The site on this target asks a binder to do two different things within a small area. One part is greasy: Phe85, Leu87 and Leu88 in a loop, with Met106 and Pro107 close by. The other part is polar and charged: Arg90, Thr104, Thr105 and Lys120 lie on strands, next to the bare backbone of Gly118 and Gly119, while the acidic Asp82 and Asp117 sit in loops. A binder must cover the oily side chains without leaving the positive charges unanswered, and must keep its own acids from crowding the target's.

The target was the Tat pathway signal sequence domain protein from Kingella, and the sequence shown may be one domain of it. Structures and binding effects alike were computed, by scoring interfaces that a model had generated; nothing was measured.

Target sequence: MKRIPILTAALLAATTFAAQAAPAGSESDIDSKKEVAYTCQILQDNKLQNIKLTAMYGIKNNQPIVAQVRINGVITPGMWRDTSFNLLNRFISNDPAERTTVWTTMPADASKLTQVDGGKLSVAEKAGAQQSVIADNCRLDKAATAKLNK

The starting binder was a small helical protein of 85 residues. In its model, helix 1 laid Leu14, Lys15 and Met18 over the target's Leu87, Leu88, Met106 and Pro107, with Met18 reaching on to the threonines and glycines. In the loop that follows, Glu21 paired with the target's Arg90. Helix 4 brought Asp65, Glu69 and Leu72 to Phe85, Leu87 and Arg90.

Starting design: DKKKKNKVSIEEFLKFVMNLEGEDDIDDAEQFLKRFFEKYGLDKNSPKLKEIMEKAKNGEYESPDEFFEELLEFIKRLNEEEEEQ

Modelled complex:
């Protein structure tokens, strides 16, 4: 079994906020927004380090349908809910021919998003490439989450 | 609503599924799943569990998602049987 190599730091440094593509589930499609703060683990120098991560969800009909994640000052591309998989809340970026970012959490509707642990952020550099885990074992930061949603 | 010590935690199972996301090594997943079910007294003698694991090793599922969905259904049936006693 392989864990995330040191690649994670290089991948995050190369991320730019793409204004060129409009994600599905634009703001006109959502009813509200919620933010959830986590403390996650990232592998750095062969040691697990804690890192803060914020997920920003667009809500429609009490369901999170789009997400972005901010970690280490970098914001992921927009990710859309994968409705073909209902065991977990999985959000996938929309360009499978290029870098694919995936954010996965425990199942929750909008009323539960701020109350559940669990999250994993991963990327594949192109279609068919192996996913590399960037941040893992995310645990809910209740105090920070409460501040974000005031 | 009833708490039984033998019921399999769906939450724990789902967290485990999340931990496997992005992993392609099914042998490691098999070992983790065996440990998970052993915690609940479900050892390798469950014929249905063995069938599901064997299908996964033989590539008979269309995707990892389909495999995990069948495992969840197996867990739900087990939990329902515990409630009916």
């Amino acid at each position: 079994m392989k864990r995330i190599p040191i690649l994670t730091a290089a991948l995050l440094a190369a991320t730019t906020f793409a204004a060129q593509a409009a994600p599905a589930g634009s703001e006109s499609d959502i009813d509200s927004k919620k933010e959830v703060a986590y403390t996650c683990q990232i592998l750095q120098d062969n040691k697990l380090q804690n890192i803060k991560l914020t997920a920003m969800y667009g809500i429609k009909n009490n369901q999170p349908i789009v997400a972005q994640v901010r970690i280490n000052g970098v914001i992921t591309p927009g990710m859309w809910r994968d409705t073909s998989f209902n065991l977990l809340n999985r959000f996938i970026s929309n360009d499978p021919a290029e870098r694919t970012t995936v954010w996965t959490t425990m199942p929750a509707d909008a009323s539960k998003l701020t109350q559940v642990d669990g999250g994993k952020l991963s990327v594949a550099e192109k279609a068919g490439a192996q996913q590399s885990v960037i941040a893992d074992n995310c645990r809910l930061d209740k105090a920070a989450t409460a501040k974000l949603n005031k | 609503d009833k708490k039984k010590k033998n019921k399999v935690s769906i939450e724990e199972f789902l967290k485990f599924v999340m931990n496997l996301e992005g992993e392609d090594d099914i042998d490691d997943a098999e070992q983790f799943l065996k440990r998970f079910f052993e915690k609940y007294g479900l050892d390798k003698n469950s014929p249905k569990l063995k069938e599901i694991m064997e299908k996964a090793k033989n590539g008979e599922y269309e995707s990892p998602d389909e495999f995990f969905e069948e495992l969840l259904e197996f867990i739900k049936r087990l939990n329902e049987e515990e409630e009916e006693q």

## Trial 1: positions 28 and 65

The changes were leucine in place of Asp28 and arginine in place of Asp65. Asp28, on helix 2, had no steady contact with the target. Asp65, on helix 4, formed a salt bridge with the target's Arg90 and lay against Phe85, though uncomfortably near the acidic Asp82.

Together the changes were predicted to impair binding, so the starting design remained the best design so far. Arg65 hydrogen-bonded to the backbone of Ser84 and still covered Phe85, but the salt bridge was gone. The likely reason is that a positive side chain cannot pair with Arg90.

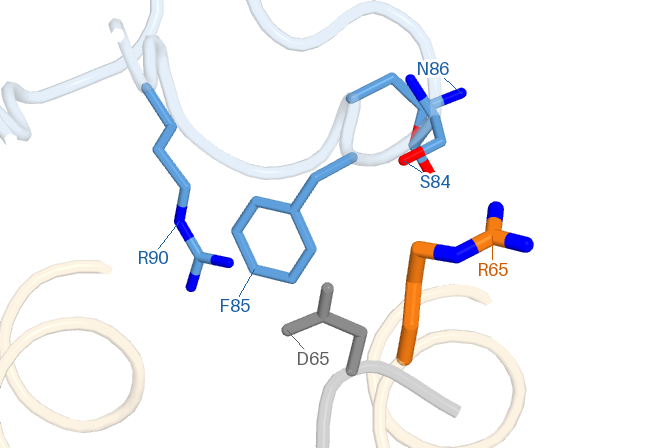
Arginine in place of the binder's Asp65, with the old side chain in gray, the new one in orange and the target's Ser84, Phe85, Asn86 and Arg90 in blue. Throughout, dashed lines are the polar contacts of just the one model drawn; the text goes by what most predictions agree on, which may be fewer bonds.

## Trial 2: positions 18 and 68

This trial put lysine in place of Met18 and glutamine in place of Phe68. Met18, on helix 1, was the broadest contact in the interface, lying over the target's Leu88, Thr104, Thr105, Met106, Gly118 and Gly119 and reaching Lys120. Phe68, on helix 4, only grazed Leu87.

The pair was expected to hurt binding badly and was set aside. The model could not place either new side chain reliably, so there are no new contacts to read. A plausible reason is that lysine brought a charge to a largely oily pocket that already has Lys120 at its edge.

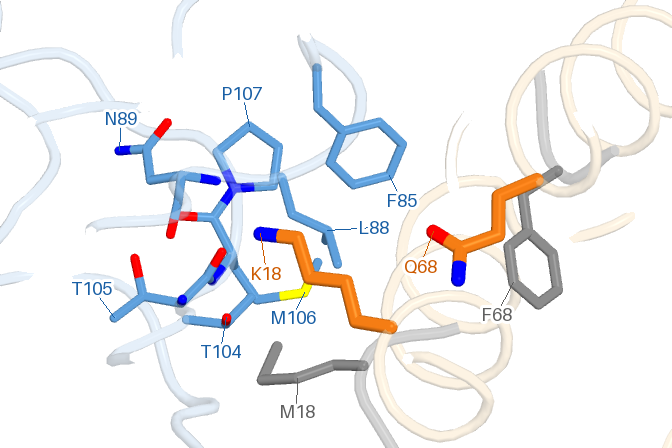
Lysine in place of Met18 and glutamine in place of Phe68, laid onto the earlier design's pose, near the target's Phe85, Leu88, Asn89, Thr104, Thr105, Met106 and Pro107.

## Trial 3: positions 68 and 72

Tyrosine in place of Phe68 was tried with tyrosine in place of Leu72, one turn further along helix 4. Phe68 made only slight contact with the target's Leu87, while Leu72 rested squarely on it.

The two changes were predicted to improve binding, and this variant became the best design so far. Tyr68 now lay against Phe85, and Tyr72 kept the contact with Leu87. The added aromatic surface beside these two oily residues probably helped, though the trial cannot say which tyrosine mattered more.

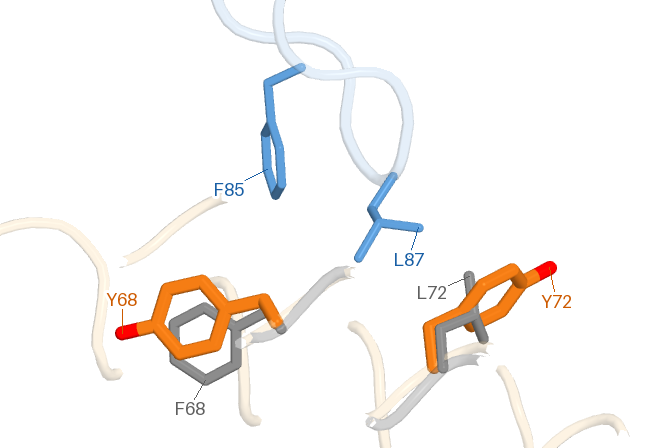
Tyrosine in place of Phe68 and of Leu72, near the target's Phe85 and Leu87.

## Trial 4: positions 15, 16 and 23

Three changes were made: arginine in place of Lys15, leucine in place of Phe16 and glutamine in place of Glu23. Lys15 lay along the target's Met106. Phe16 had no steady contact, and Glu23, in the loop after helix 1, just brushed Gln130.

Binding was predicted to be boosted, and all three changes were carried forward. Arg15 still covered Met106, while Leu16 and Gln23 had no steady contact with the target. The contacts therefore hardly explain the gain, and it cannot be assigned to any one of the three.

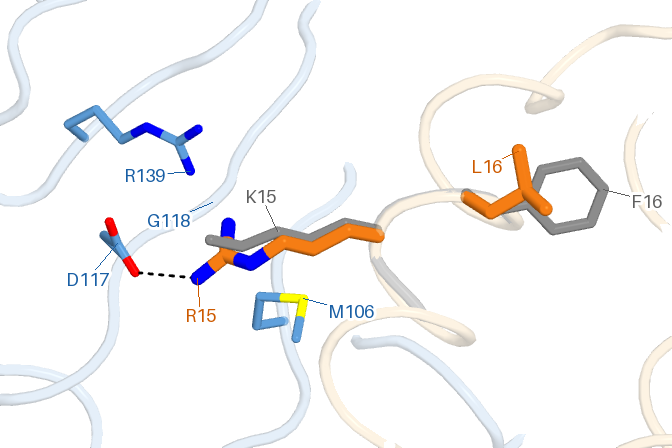
Arginine in place of Lys15 and leucine in place of Phe16, near the target's Met106, Asp117, Gly118 and Arg139.

## Trial 5: position 21

A single change put aspartate in place of Glu21. This loop residue made a salt bridge with the target's Arg90, a hydrogen bond to Thr104, and close contact with Thr104 and Lys120.

The change was expected to leave binding about where it was, so the best design so far kept its glutamate. Asp21 held both the salt bridge and the hydrogen bond, and its backbone gained a hydrogen bond to Lys120. The shorter acid probably served because it carries the same negative charge.

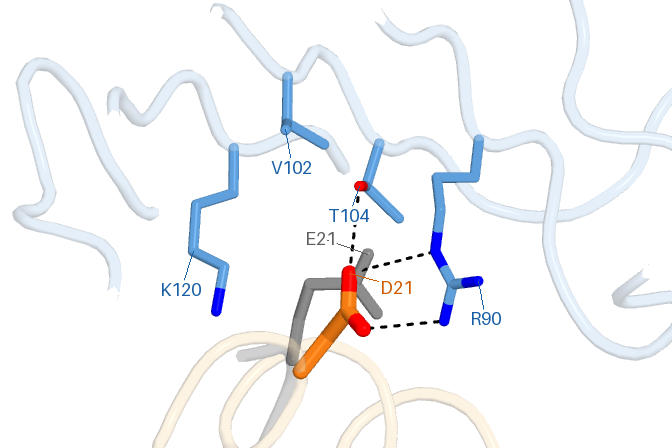
Aspartate in place of Glu21, near the target's Arg90, Val102, Thr104 and Lys120.

## Trial 6: position 65

Isoleucine in place of Asp65 was tested alone. The aspartate was still bridging to the target's Arg90 and touching Phe85, with Asp82 close by.

This change was predicted to diminish binding and was not kept. Ile65 stayed against Phe85 but had nothing to offer Arg90, and two neighbors, Val17 and Tyr68, lost their contacts with Leu88 and Phe85. Because nothing else was altered, the loss belongs to this position, and the missing negative charge is the likely cause.

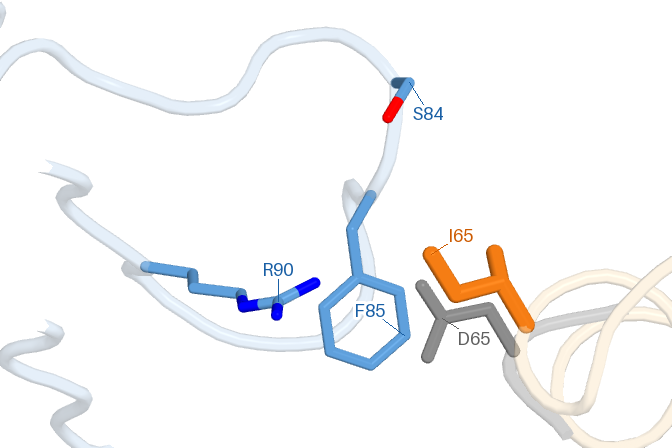
Isoleucine in place of Asp65, near the target's Ser84, Phe85 and Arg90.

## Trial 7: positions 21, 28 and 69

The changes were lysine in place of Glu21, lysine in place of Asp28 and isoleucine in place of Glu69. Glu21 was the partner of the target's Arg90 and Thr104, Asp28 touched nothing steadily, and Glu69, on helix 4, lay over Phe85 and Leu87.

The set was predicted to impair binding, and the best design so far stood. Ile69 kept both of its contacts and Lys28 made none, but Lys21 now sat near Arg90, positive beside positive. That repulsion is a reasonable suspect, although the whole binder had also shifted in its pose.

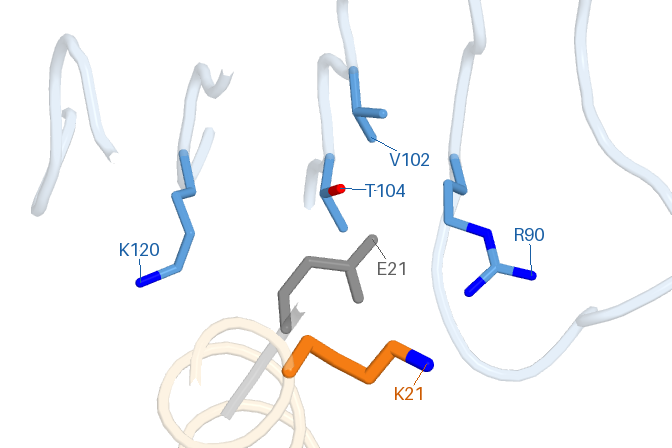
Lysine in place of Glu21, near the target's Arg90, Val102, Thr104 and Lys120.

## Trial 8: positions 11, 14 and 65

Here tryptophan in place of Glu11, proline in place of Leu14 and glutamate in place of Asp65 were combined. Glu11 scarcely met the target's Met106. Leu14, in the middle of helix 1, covered Leu87, Leu88, Met106 and Pro107, and Asp65 held Arg90.

The combination was expected to hurt binding severely, and it was dropped. Pro14 lost both leucines, Trp11 gained nothing over Glu11, and Glu65 kept its salt bridge with Arg90. The pose moved, and Glu21 lost its contacts with Thr104. Proline fits poorly inside a helix, which may account for much of this, but the three changes were not separated.

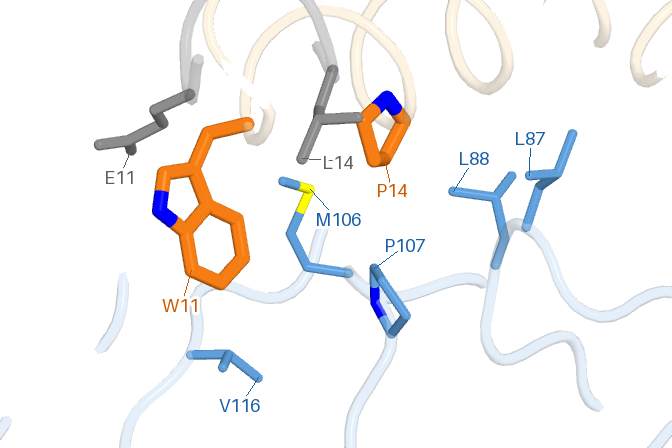
Proline in place of Leu14 and tryptophan in place of Glu11, near the target's Leu87, Leu88, Met106, Pro107 and Val116.

## Trial 9: positions 17, 20 and 21

The changes were tryptophan in place of Val17, glutamate in place of Leu20 and glutamine in place of Glu21. Val17, on helix 1, touched the target's Leu88; Leu20, near the end of that helix, only skimmed Lys120; Glu21 made its usual salt bridge.

Binding was predicted to be greatly diminished, and nothing was carried forward. Trp17 did spread over Phe85, Leu87 and Leu88, yet the pose shifted and Tyr68 lost Phe85. Gln21 kept only a hydrogen bond to Arg90. Losing the negative charge there may have contributed, but the share of each change is unknown.

## Trial 10: positions 21, 23 and 69

Alanine in place of Glu21 was joined by glutamate in place of Gln23 and arginine in place of Glu69. Glu21 was bound to the target's Arg90 and Thr104, Gln23 was free of steady contact, and Glu69 covered Phe85 and Leu87.

The three were expected to hurt binding, leaving the best design so far unchanged. Glu23 found a new salt bridge with Lys120, and Arg69 hydrogen-bonded to the backbone of Ser84 but left the oily pair. Ala21 hardly met the target. Its small, uncharged side chain cannot replace the pairing with Arg90, which probably outweighed the new bridge.

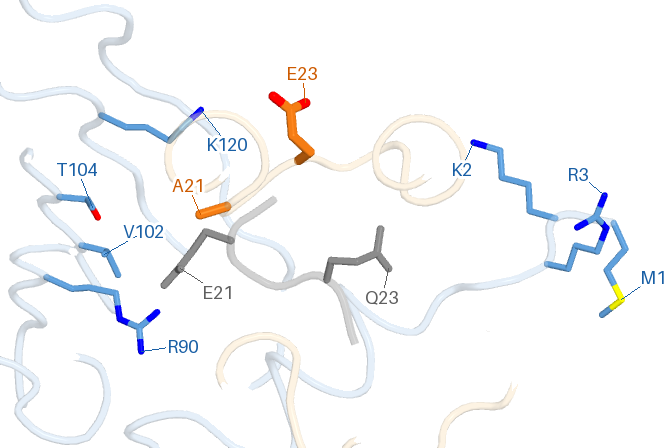
Alanine in place of Glu21 and glutamate in place of Gln23, near the target's Met1, Lys2, Arg3, Arg90, Val102, Thr104 and Lys120.

## Trial 11: positions 14, 18 and 25

The changes were valine in place of Leu14, threonine in place of Met18 and leucine in place of Asp25. Leu14 and Met18 together covered most of the target's oily surface from Leu87 to Pro107, whereas Asp25, in the loop, only just met Met1.

This variant was predicted to impair binding heavily and was rejected. Val14 kept Met106 and Pro107 but lost both leucines, and Thr18 kept only the two threonines. Leu25 had no steady contact. The two smaller side chains on helix 1 likely left greasy surface uncovered.

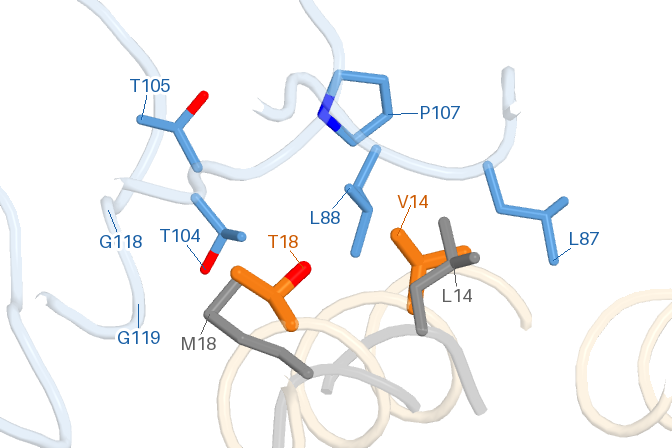
Threonine in place of Met18 and valine in place of Leu14, near the target's Leu87, Leu88, Thr104, Thr105, Pro107, Gly118 and Gly119.

## Trial 12: positions 14, 65 and 68

Tyrosine in place of Leu14, phenylalanine in place of Asp65 and phenylalanine in place of Tyr68 were tried together. Leu14 covered the target's Leu87, Leu88, Met106 and Pro107, Asp65 bridged to Arg90, and Tyr68 lay on Phe85.

The result was expected to be weaker binding, and the earlier design was retained. Tyr14 kept all four of its contacts, Phe68 stayed on Phe85, and Phe65 lay against Phe85 and Arg90. What plainly disappeared was the negative charge at position 65, a likely cause given trial 6, though the pose also shifted.

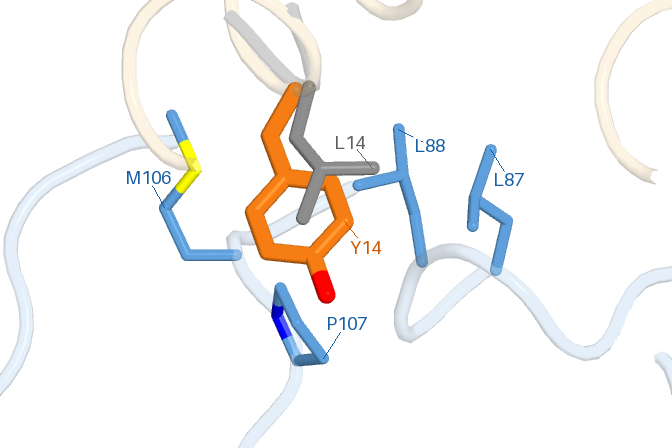
Tyrosine in place of Leu14, near the target's Leu87, Leu88, Met106 and Pro107.

## Trial 13: positions 14, 19 and 21

Three changes fell close together: phenylalanine in place of Leu14, aspartate in place of Asn19 and arginine in place of Glu21. Leu14 sat on the oily patch, Asn19 used its backbone to hydrogen-bond to the target's Lys120, and Glu21 paired with Arg90.

Binding was predicted to suffer greatly, and none of the changes was adopted. The model gave no dependable placement for any of the three, so the contacts offer no explanation. Reversing the charge opposite Arg90 is one plausible fault among them.

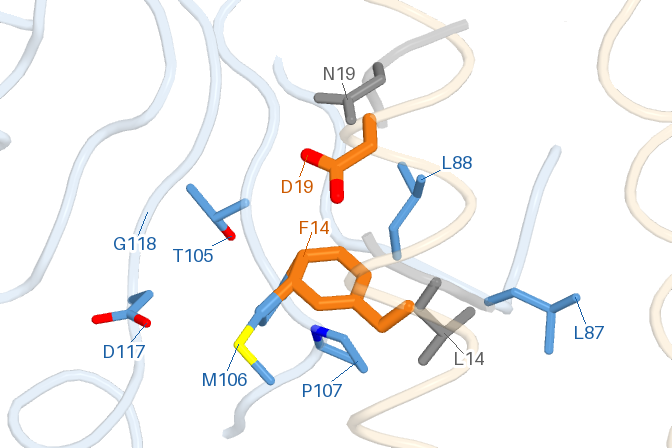
Phenylalanine in place of Leu14 and aspartate in place of Asn19, near the target's Leu87, Leu88, Thr105, Met106, Pro107, Asp117 and Gly118.

## Trial 14: positions 15, 69 and 72

The changes were histidine in place of Arg15, methionine in place of Glu69 and methionine in place of Tyr72. Arg15 covered the target's Met106, Glu69 spanned Phe85 and Leu87, and Tyr72 rested on Leu87.

The set was expected to hurt binding by a wide margin, so it went no further. His15 still covered Met106, but Met69 kept only Leu87 and Met72 had no steady contact at all. Losing the aromatic ring over Leu87 may be part of the reason; the trial does not isolate it.

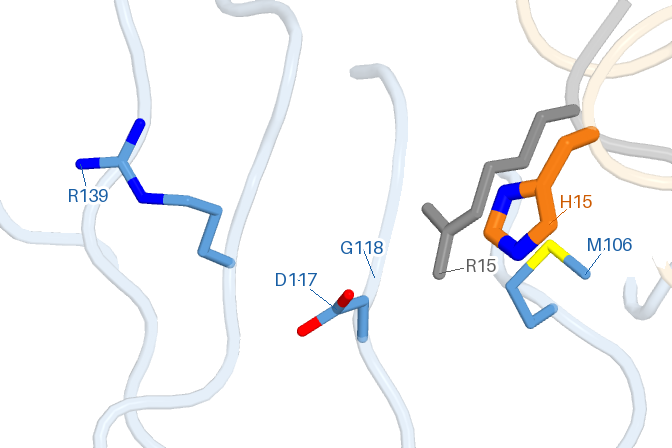
Histidine in place of Arg15, near the target's Met106, Asp117, Gly118 and Arg139.

## Trial 15: positions 13, 15 and 65

Isoleucine in place of Phe13, alanine in place of Arg15 and leucine in place of Asp65 made up this trial. Phe13 touched the target's Leu87 only lightly, Arg15 lay on Met106, and Asp65 held Arg90.

Together they were predicted to diminish binding strongly, and the best design so far was kept. Ile13 lost its light contact, Ala15 nearly lost Met106, and Leu65 rested on Phe85 and Arg90 without any charge to pair. That missing charge again seems a likely contributor, alongside the shortened residue 15 and a shifted pose.

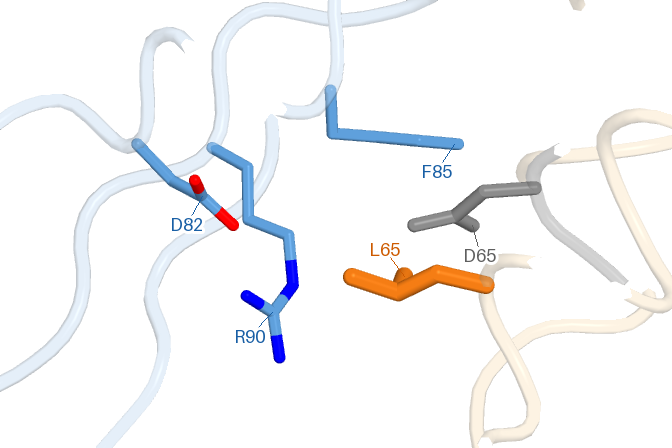
Leucine in place of Asp65, near the target's Asp82, Phe85 and Arg90.

## Trial 16: positions 65 and 72

This trial placed asparagine in place of Asp65 and phenylalanine in place of Tyr72. Asp65 offered the target's Arg90 a negative charge, and Tyr72 covered Leu87.

The pair was expected to impair binding greatly and was discarded. Asn65 hydrogen-bonded to the backbone of Ser84 and Asn86 and stayed on Phe85, but Phe72 had no steady contact. The pose shifted, and Glu21 lost Thr104. Asparagine is close to aspartate in size but neutral, so it could not replace the salt bridge, which probably counted against it.

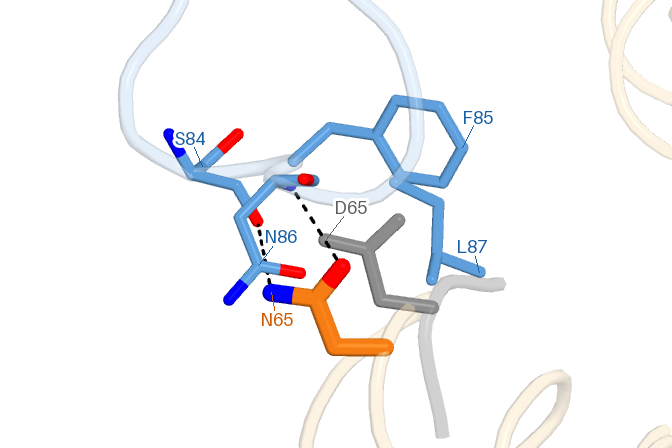
Asparagine in place of Asp65, with the old binder laid onto the new pose, near the target's Ser84, Phe85, Asn86 and Leu87.

## Trial 17: position 20

One change was made, glutamine in place of Leu20. This residue, near the end of helix 1, barely reached the target's Lys120.

The change was predicted to improve binding, and the variant became the best design so far. Gln20 made no steady contact. Leu14 no longer touched Met106, and Met18 lost Gly118 and its backbone hydrogen bond to Lys120. The gain belongs to this change alone, but the contacts do not explain it.

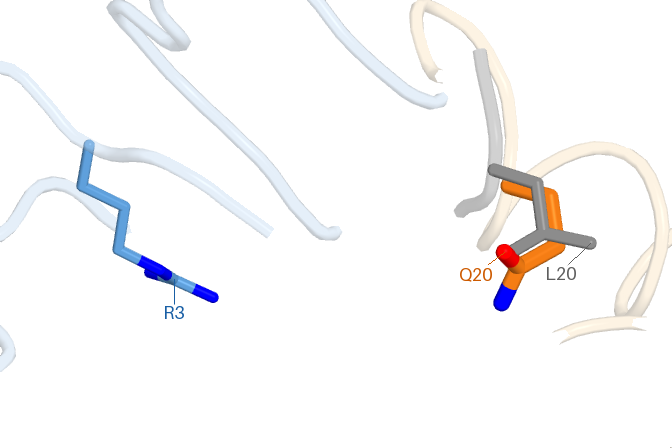
Glutamine in place of Leu20, near the target's Arg3.

## Trial 18: positions 17, 21 and 65

Leucine in place of Val17, aspartate in place of Glu21 and glutamate in place of Asp65 were all conservative changes. Val17 touched the target's Leu88, while Glu21 and Asp65 both paired with Arg90.

Even so, they were expected to hurt binding severely, and the design from trial 17 stayed in place. Both acids kept their salt bridges, Leu17 made only light contact with Leu87 and Leu88, and Leu14 and Met18 regained contacts with Met106 and Gly118. The contacts do not account for so large a loss. Aspartate at position 21 had been neutral by itself in trial 5, so the longer acid at position 65 is a suspect, but not a proven one.

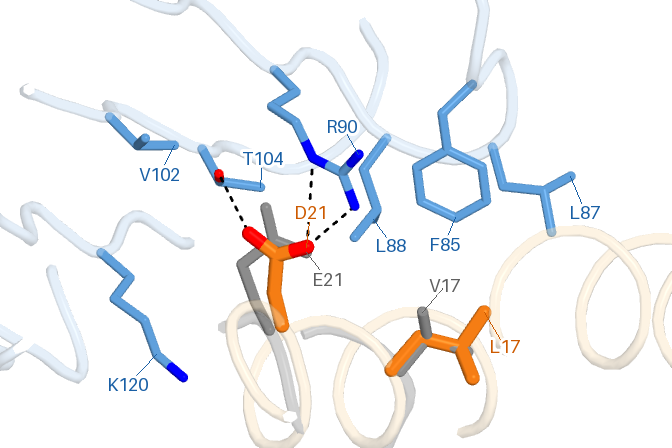
Aspartate in place of Glu21 and leucine in place of Val17, near the target's Phe85, Leu87, Leu88, Arg90, Val102, Thr104 and Lys120.

## Trial 19: positions 17, 18 and 78

The changes were leucine in place of Val17, leucine in place of Met18 and valine in place of Leu78. Val17 touched the target's Leu88, Met18 covered Leu88, Thr104, Thr105, Met106 and Gly119, and Leu78, on helix 4, had no steady contact.

The trio was predicted to make no real difference, and it was not adopted. Leu17 moved to Leu87, Leu18 kept most of the methionine's contacts, and Val78 touched nothing steadily. Leucine is oily and similar in bulk to methionine, which probably explains the even result.

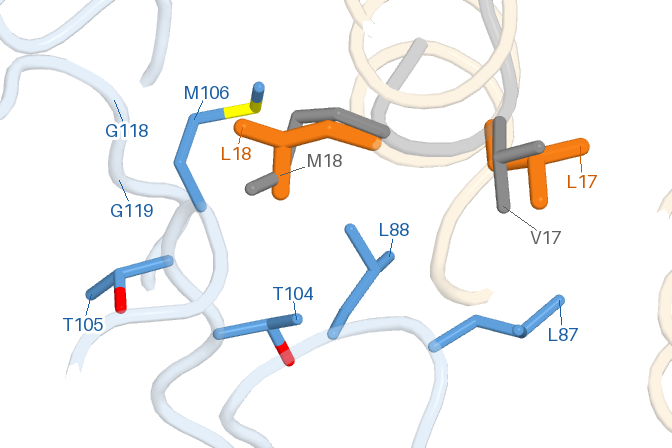
Leucine in place of Met18 and of Val17, near the target's Leu87, Leu88, Thr104, Thr105, Met106, Gly118 and Gly119.

## The best design overall

The best design was the one from trial 17, predicted to bind far better than the starting design. It carries Arg15, Leu16, Gln20, Gln23, Tyr68 and Tyr72. In its model, Arg15 covers the target's Met106 and also forms a salt bridge with Asp117.

Final design: DKKKKNKVSIEEFLRLVMNQEGQDDIDDAEQFLKRFFEKYGLDKNSPKLKEIMEKAKNGEYESPDEFYEELYEFIKRLNEEEEEQ

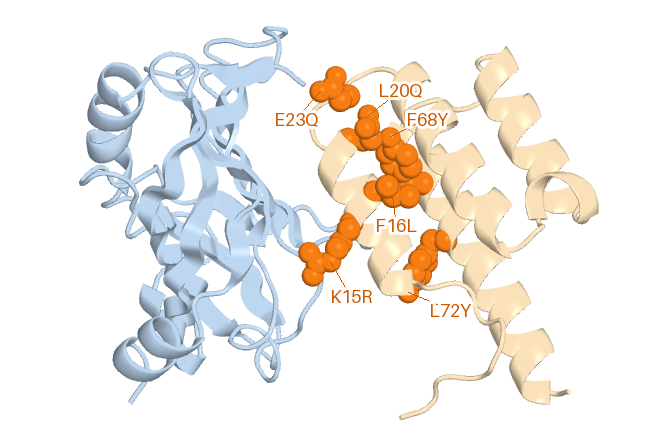
The whole final complex, with the target in pale blue, the binder in pale orange and the side chains that differ from the start as orange spheres.

## What this target wants from a binder

The predictions favor an oily ridge on helix 1. Position 14 should hold leucine: proline, valine, tyrosine and phenylalanine all appeared in losing sets, though never alone. Position 18 favors a long, oily side chain, with methionine or leucine acceptable and lysine or threonine best avoided.

Beside that ridge, the target's Arg90 calls for negative charge. At position 21 either acid seems to serve, while lysine, arginine, glutamine and alanine all came with losses. Position 65 is stricter. Aspartate outlasted every replacement, and isoleucine failed there by itself. Glutamate fared badly in two mixed sets despite keeping the salt bridge, so charge alone may not be enough.

On helix 4, tyrosines at 68 and 72 are favored as a pair over Phe85 and Leu87, and Glu69 is best left in place, since isoleucine, arginine and methionine there all came in losing sets. Arginine suits position 15, near Met106 and Asp117, and glutamine is favored at position 20 for reasons the contacts do not show. Above all, the predictions advise against putting positive charge opposite Arg90, or trading the acid at position 65 for more oily surface.